# A minibinder against a glyoxalase-like domain

A tryptophan sits on one of this target's strands, offering a broad aromatic surface to a binding partner. The target is a glyoxalase-like domain-containing protein from Actinomycetes, and the binder was a helical protein of 70 residues. All structures were computer models, and every effect on binding was predicted from them, not measured.

Target: MATEPDQSAARRILLGHLVRTLGALPAAASLSLRHPRLPRARLHGGVTLGVDDDTEVFDIPYWIVGVTAAHLDAVARAWDGFGWATRRAPRPTTGAAYARTPDGCGLAVQSAVTGDLSLAGTTAPFPTGSLAGQRMPDHIAHPARPDRPAT

Starting binder: SLLELLKEGKPENPDKIEKEIVKIAVHAQFKEGDPEKVLFYRQLQLILALNGGSPEVQKILAKAVEEFEK

Predicted starting complex, target first:
Amino acid sequence: MATEPDQSAARRILLGHLVRTLGALPAAASLSLRHPRLPRARLHGGVTLGVDDDTEVFDIPYWIVGVTAAHLDAVARAWDGFGWATRRAPRPTTGAAYARTPDGCGLAVQSAVTGDLSLAGTTAPFPTGSLAGQRMPDHIAHPARPDRPAT
Amino acid sequence: SLLELLKEGKPENPDKIEKEIVKIAVHAQFKEGDPEKVLFYRQLQLILALNGGSPEVQKILAKAVEEFEK
Repeated sequence: MATEPDQSAARRILLGHLVRTLGALPAAASLSLRHPRLPRARLHGGVTLGVDDDTEVFDIPYWIVGVTAAHLDAVARAWDGFGWATRRAPRPTTGAAYARTPDGCGLAVQSAVTGDLSLAGTTAPFPTGSLAGQRMPDHIAHPARPDRPAT
Repeated sequence: SLLELLKEGKPENPDKIEKEIVKIAVHAQFKEGDPEKVLFYRQLQLILALNGGSPEVQKILAKAVEEFEK
């Protein structure tokens, strides 16, 4: 049967792409809304954006903790290796790369002026008014070092 | 319309830097389909966060960028 994603499903798919991307980085790396050294540099935790009257997307940025701007190329190479349509920013002074997943998500890795990296994702479109479901995690552990369950 | 969204979401006492970032976002000009546009606005979001801009202001900026594109 055809499966048109609601927002909850679209966020889950995006989370999978974020985890897969993170898995291509060193095992110490993680994604976080909270900057590891600058406590005031907290990212917004996600926003739903209108594409047109009938469709929305969800967009969320994370800091990549445990890497440097030099890892930007490693991310872009990983996306190429996944078979995702990947491109670099046109200007040589802008440290950024984009990918489009086959299911319609967009990913962007970008160096901040401080040399930190950010990984942002945008879901595939979903119908306007879809229920959001659960909040996105504040922190995403590396798949080689998952967070321990609280049992 | 961007100015209306920013006024409606106005923070109680926006930082001077937040105000400057918002001015830059409002006055930026891009041709339709310019690949640099997404990078520019994402960099502004990161700069805003690095200067302590609240999540609410960050979300307003992100929504305002979408409205500006229409």

In the starting model, binder helix 3 laid L46 and L50 against that tryptophan, target W63. Earlier in the helix, binder R42 formed a salt bridge with target D59, and binder L39 rested on target T94 and A96. Helix 4 ran past target H44, V47 and L49.

Each trial was compared with the baseline, the best design up to that point. Mutations always refer to the binder.

## The tryptophan and its surroundings

Trial 1 combined L50Y with A62R, and the modelled interface deteriorated. Binder L50 had packed on target W63 and T114, while binder A62 only grazed target V47 and L49. Both replacements added bulk and polarity beside largely nonpolar surfaces. The variant had no reliable placement on the target, so its new contacts were unknown.

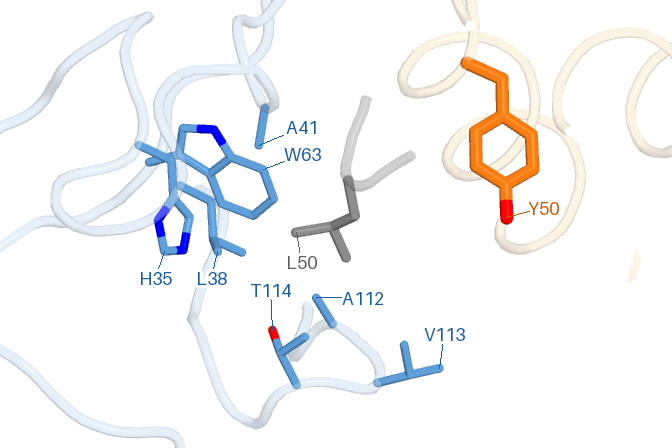
L50Y overlaid on the baseline pose near target W63 and T114, with the old side chain gray, the new one orange and target residues blue. These views use one predicted model apiece and draw its polar contacts as dashes; a bond that most other predictions lack is treated as absent in the text.

In trial 2, A49T and K59T also made the modelled interface deteriorate. Binder A49 had lain lightly against the target loop from R40 to L43, and binder K59 had packed on target H44 and V47. Threonine is branched near the backbone, suits helices less well and lacks lysine's reach. Any of these could have mattered, but the pose was too uncertain to tell.

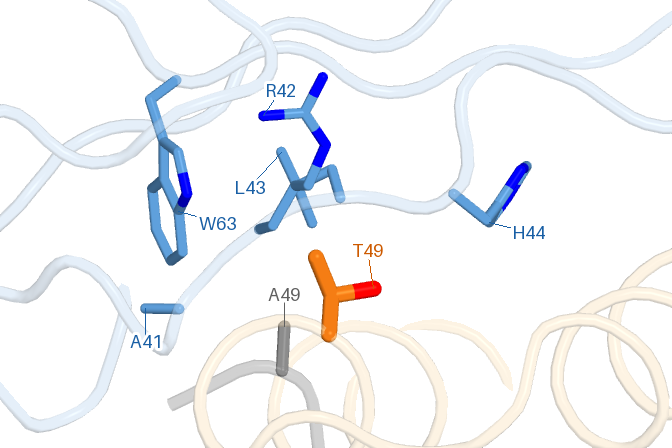
A49T overlaid on the baseline pose beside target A41, R42, L43 and W63.

With N51F and P55I in trial 3, the modelled interface was essentially unchanged. Binder position 51 had no consistent contact before or after, and I55 packed on target H44 as the proline had. Elsewhere, binder L6 gained contact with target V113, while binder E36 left target P90 and binder R42 lost its hydrogen bond to target T122. Added hydrophobicity brought no net benefit, and the baseline stayed.

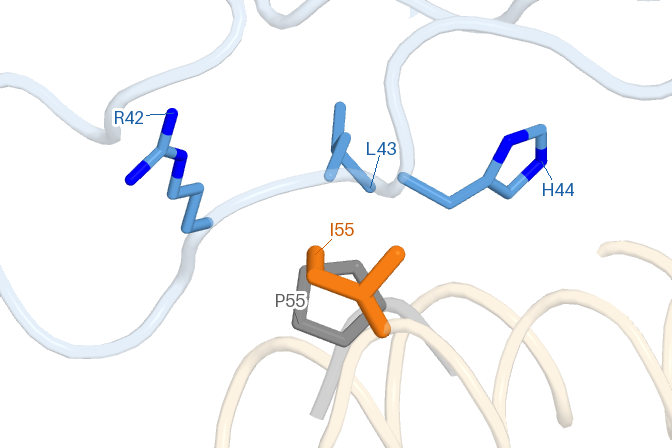
P55I beside target R42, L43 and H44.

## Helix 3 across the sheet

Trial 4 paired R42K with L50F. The modelled interface deteriorated, leaving no dependable pose. Binder R42 had both paired with target D59 and hydrogen-bonded to target T122. Lysine keeps the charge but loses the flat guanidinium group that can reach several partners at once. Phenylalanine likewise keeps the greasy character of binder L50 but presents a different shape to target W63.

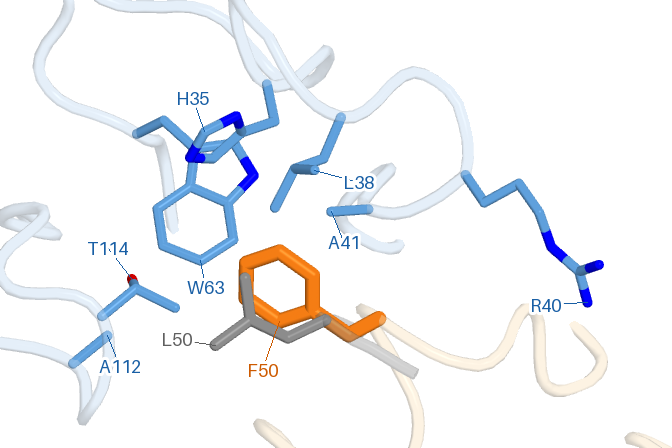
L50F overlaid on the baseline pose near target L38, W63 and T114.

The modelled interface deteriorated under R42T, L46H and A49F in trial 5. These mutations removed the charge facing target D59, put a polar ring where leucine had packed on target W63, A112 and S118, and enlarged the alanine beside the target loop. No convincing arrangement emerged, and the effects could not be separated.

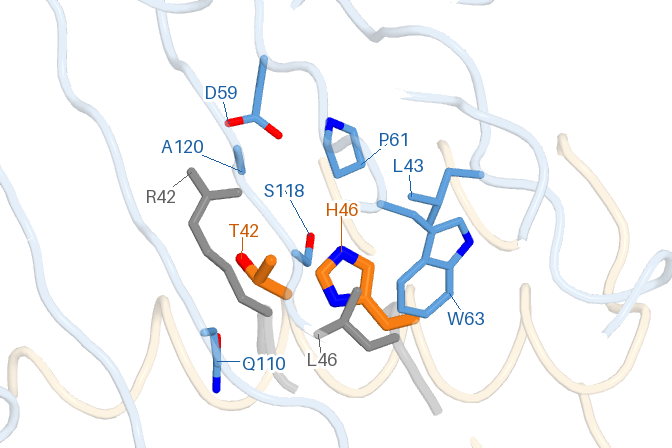
R42T and L46H overlaid on the baseline pose near target D59, P61, W63 and S118.

Trial 6 introduced L46F and L50I, and the modelled interface deteriorated. Both binder leucines had rested on target W63. Their replacements were also hydrophobic, yet the binder's position became uncertain. This suggests that side-chain shape mattered at one or both positions.

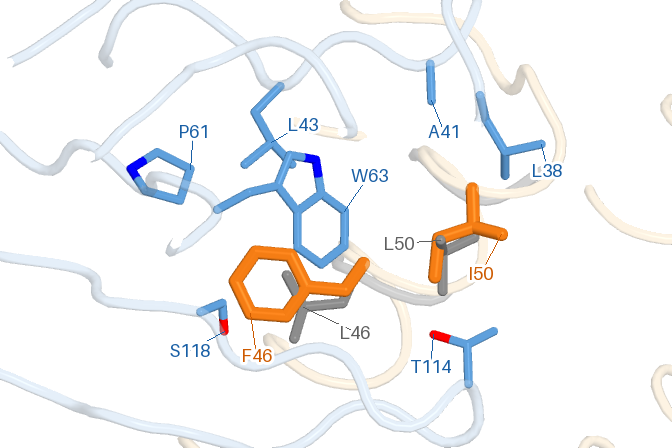
L46F and L50I near target L43, P61, W63 and T114.

In trial 7, L50E, Q58N and K59E caused the modelled interface to deteriorate, with no trustworthy pose to inspect. Glutamate brought charge to the position facing target W63. Binder Q58 had hydrogen-bonded to the backbone of target R42 and H44, which the shorter asparagine might not reach. K59E reversed a charge beside target H44 and V47.

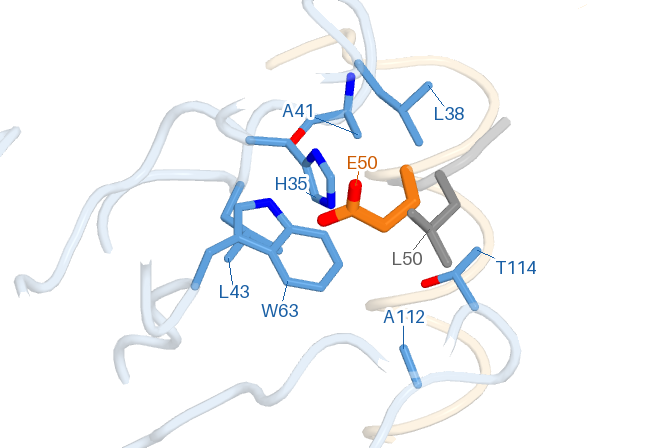
L50E overlaid on the baseline pose near target W63, A112 and T114.

## The two flanks of helix 3

L39E and L50K came together in trial 8, where the modelled interface deteriorated. Besides packing on target T94 and A96, binder L39 had made backbone hydrogen bonds with target Y98 and Q110. Charging this position and the one facing target W63 would make both harder to shield from water, a possible reason why the binder found no clear seat.

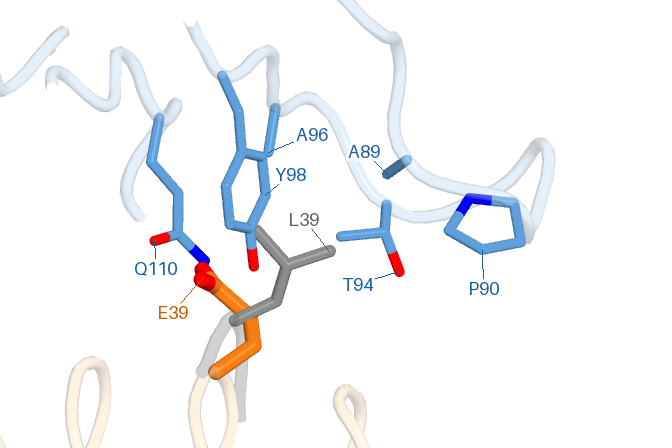
L39E overlaid on the baseline pose near target T94, A96, Y98 and Q110.

Trial 9 tested A49Y with K70Y; the modelled interface deteriorated and the pose became unreliable. Binder K70, at the chain's end, had made no lasting contact. Suspicion therefore falls on position 49, where a tyrosine may have crowded the target loop around A41 and L43, although that mutation was not tested alone.

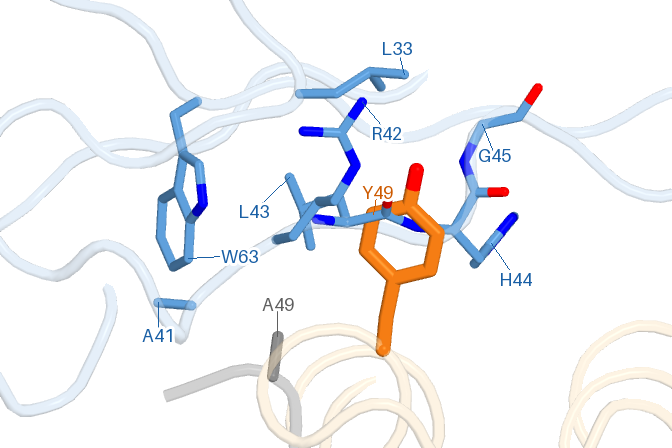
A49Y overlaid on the baseline pose beside target A41, R42, L43 and H44.

After L39Q and R42K in trial 10, the modelled interface deteriorated. Glutamine is uncharged, but it still offered a polar group in place of the leucine on target T94 and A96. Lysine again replaced the arginine between target D59 and T122. Without a credible pose, neither new residue's contacts could be read.

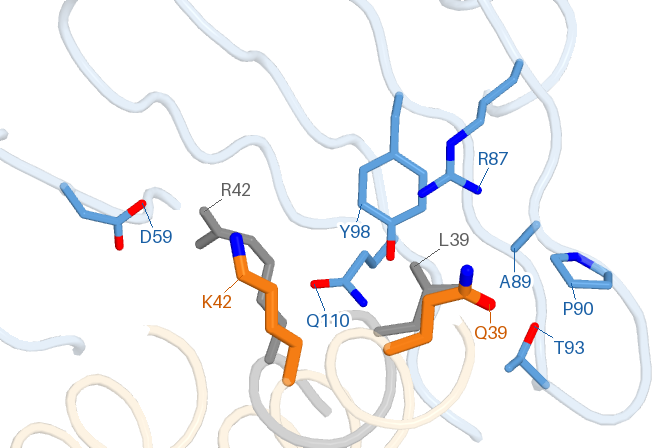
L39Q and R42K near target D59, P90, Y98 and Q110.

Trial 11 brought L39R and Q58M, and here too the modelled interface deteriorated. Arginine put a long, charged chain at the leucine's packing site. Methionine could in principle pack on target L43 and H44, but lacked the amide with which binder Q58 had bonded to the target backbone. The variant could not be placed with confidence.

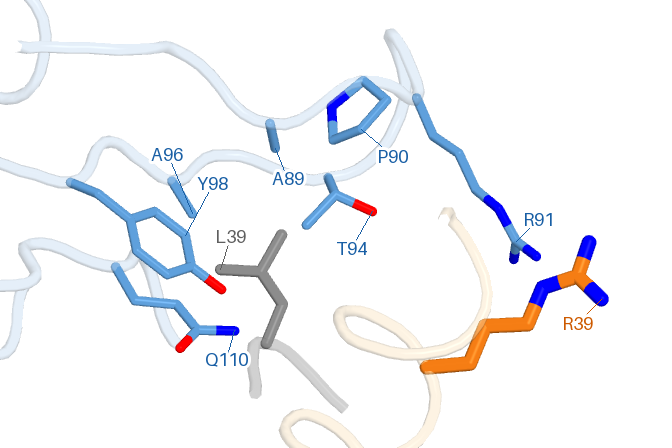
L39R overlaid on the baseline pose near target R91, T94, A96 and Y98.

For A49K and K63R in trial 12, the modelled interface deteriorated and the binding arrangement was unresolved. Binder K63 had packed on target V47, which arginine might also do. A49K was the more drastic mutation, bringing length and charge near target R40 and R42, so crowding or repulsion was plausible.

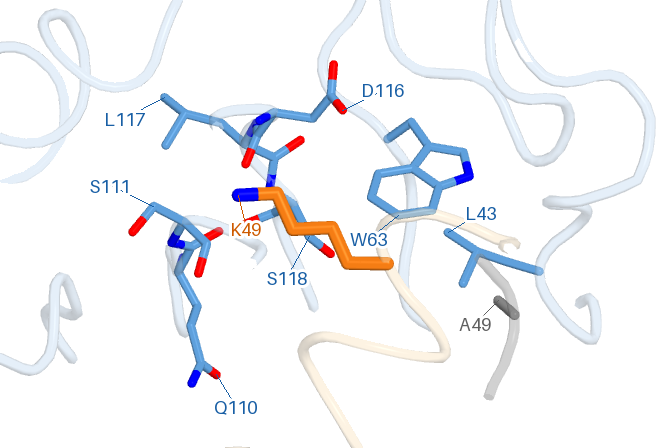
A49K overlaid on the baseline pose near target L43, W63 and S118.

In trial 13, L39K and R42Q led the modelled interface to deteriorate, again without a firm pose. Lysine replaced the nonpolar contact with target T94 and A96, and neutral glutamine could not form a salt bridge with target D59. The starting design remained the baseline.

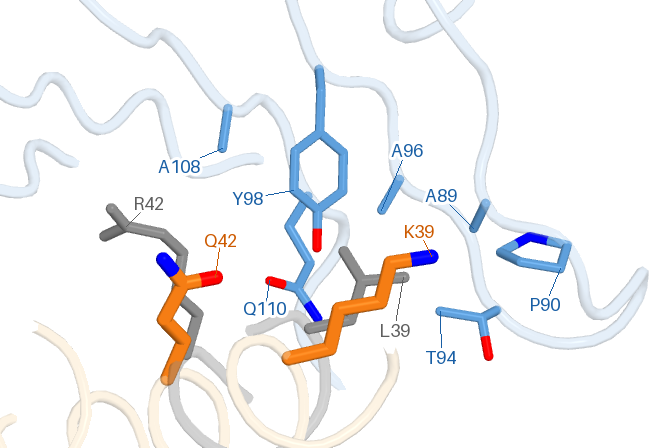
L39K and R42Q overlaid on the baseline pose near target T94, A96, Y98 and Q110.

## Helix 2 and its neighbours on helix 3

Trial 14 combined H27R with F30Y, and the modelled interface improved greatly. Neither binder position had held a steady contact. Afterwards R27 still had none, but Y30 packed on target V51 and P125, and the whole pose shifted. Binder E18 now packed on target H44 and hydrogen-bonded to its backbone, while binder V22 met target D59. On helix 4, P55 lost target H44, and Q58 lost target R42 and L43.

Tyrosine's hydroxyl lets an aromatic ring sit comfortably at a partly exposed edge, which may have helped helix 2 engage. Credit nevertheless belongs to the pair, and both mutations entered the baseline.

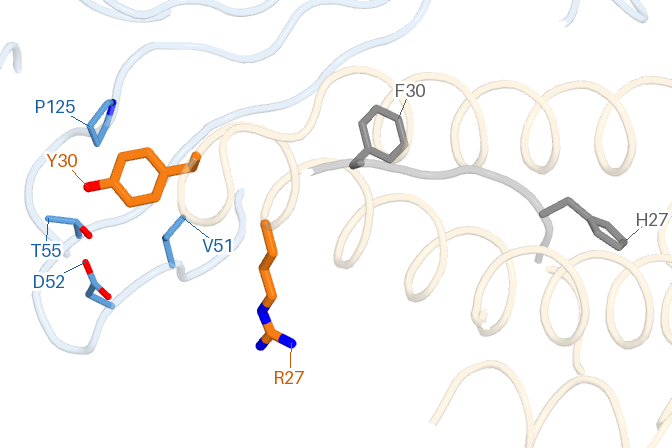
F30Y and H27R near target V51, D52 and P125, with the old binder overlaid on the new pose.

With V22A and P35F in trial 15, the modelled interface improved. Binder V22 had packed on target D59, whereas alanine only brushed it and target V47 and L49. Binder F35 kept the proline's partners, target R87 and Y98. An aromatic ring offers more surface to an arginine and a tyrosine, and the smaller alanine may have eased crowding beside the aspartate.

Binder Q45 also gained packing on target P61. Binder L39 regained a backbone hydrogen bond to target Y98 but stopped packing on it and on target A96, and binder Q29 also left target Y98. Both mutations were carried forward.

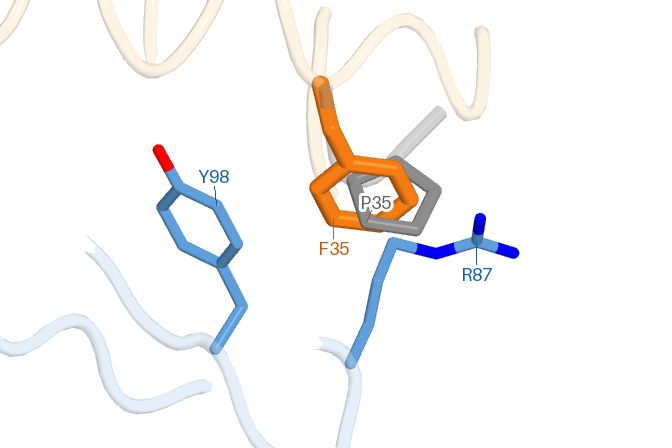
P35F against target R87 and Y98.

Trial 16 introduced R27W, A49R and L50N, and the modelled interface deteriorated sharply. Binder W27 packed on target V51 and binder R49 on target L43, where their predecessors had made only glancing contact. However, binder N50 scarcely reached target W63 and T114, on which leucine had packed, and binder Q45 lost target P61. The new contacts apparently could not offset weaker packing around the tryptophan. The baseline was retained.

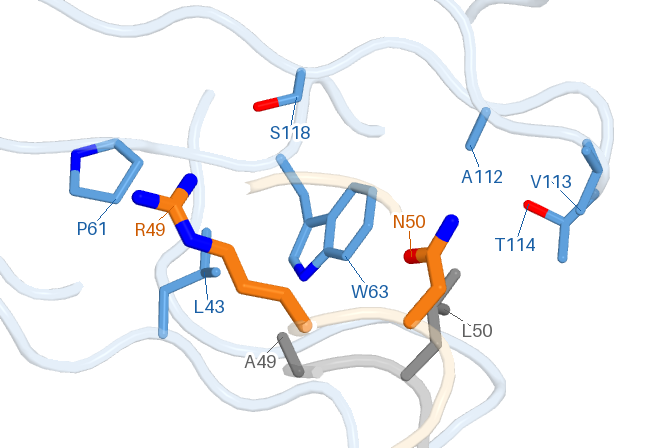
L50N and A49R near target L43, P61, W63 and T114.

In trial 17, P14R, K23R and Q58F improved the modelled interface. Binder R23 packed on target L49, which lysine had only skimmed, perhaps because arginine reaches farther. Binder R14 came just within range of target R42, where proline had made no steady contact. Binder position 58 had already left the interface, and phenylalanine did not bring it back. These contacts explain the gain only in part. All three mutations were kept.

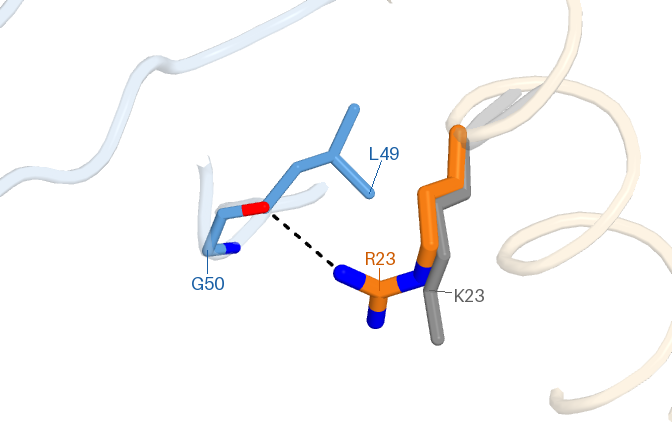
K23R beside target L49 and G50.

## What the predictions favor

The design from trial 17 was the best overall, with a confidently modelled interface predicted to be far better than the starting one. It carried P14R, V22A, K23R, H27R, F30Y, P35F and Q58F.

Final binder: SLLELLKEGKPENRDKIEKEIARIAVRAQYKEGDFEKVLFYRQLQLILALNGGSPEVFKILAKAVEEFEK

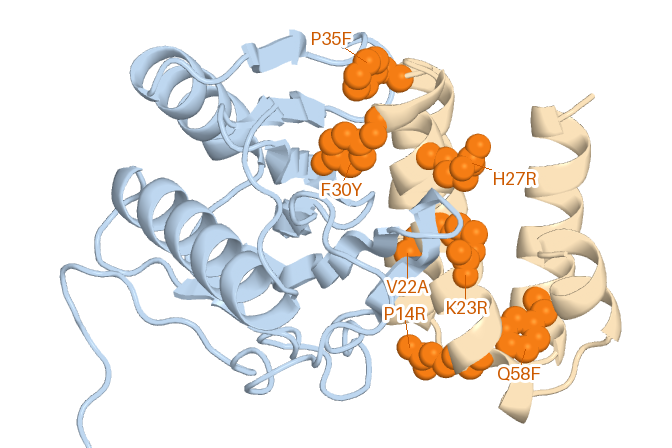
The final complex, with the target pale blue, the binder pale orange and the side chains that differ from the start as orange spheres.

The predictions favor keeping the centre of helix 3: leucines at binder positions 46 and 50 against target W63, arginine at 42 for target D59, and leucine at 39 beside target T94. A small alanine at binder position 49 suits the space by target L43. Every variant that altered one of these positions fared worse, though each carried more than one mutation.

Around that centre, the models favor aromatic side chains and a well-engaged helix 2. In the final complex, binder F35 lay on target R87 and Y98. Binder Y30 packed on target R100, G106 and T122 and hydrogen-bonded to the backbone of G106. Binder K19, R23 and V26 covered target L49, binder E18 rested on target H44, and binder K31 formed a salt bridge with target D52.

The models argue against polar or charged replacements for the three binder leucines, different hydrophobic shapes against target W63, extra bulk at binder position 49, and exchanging binder R42 even for lysine.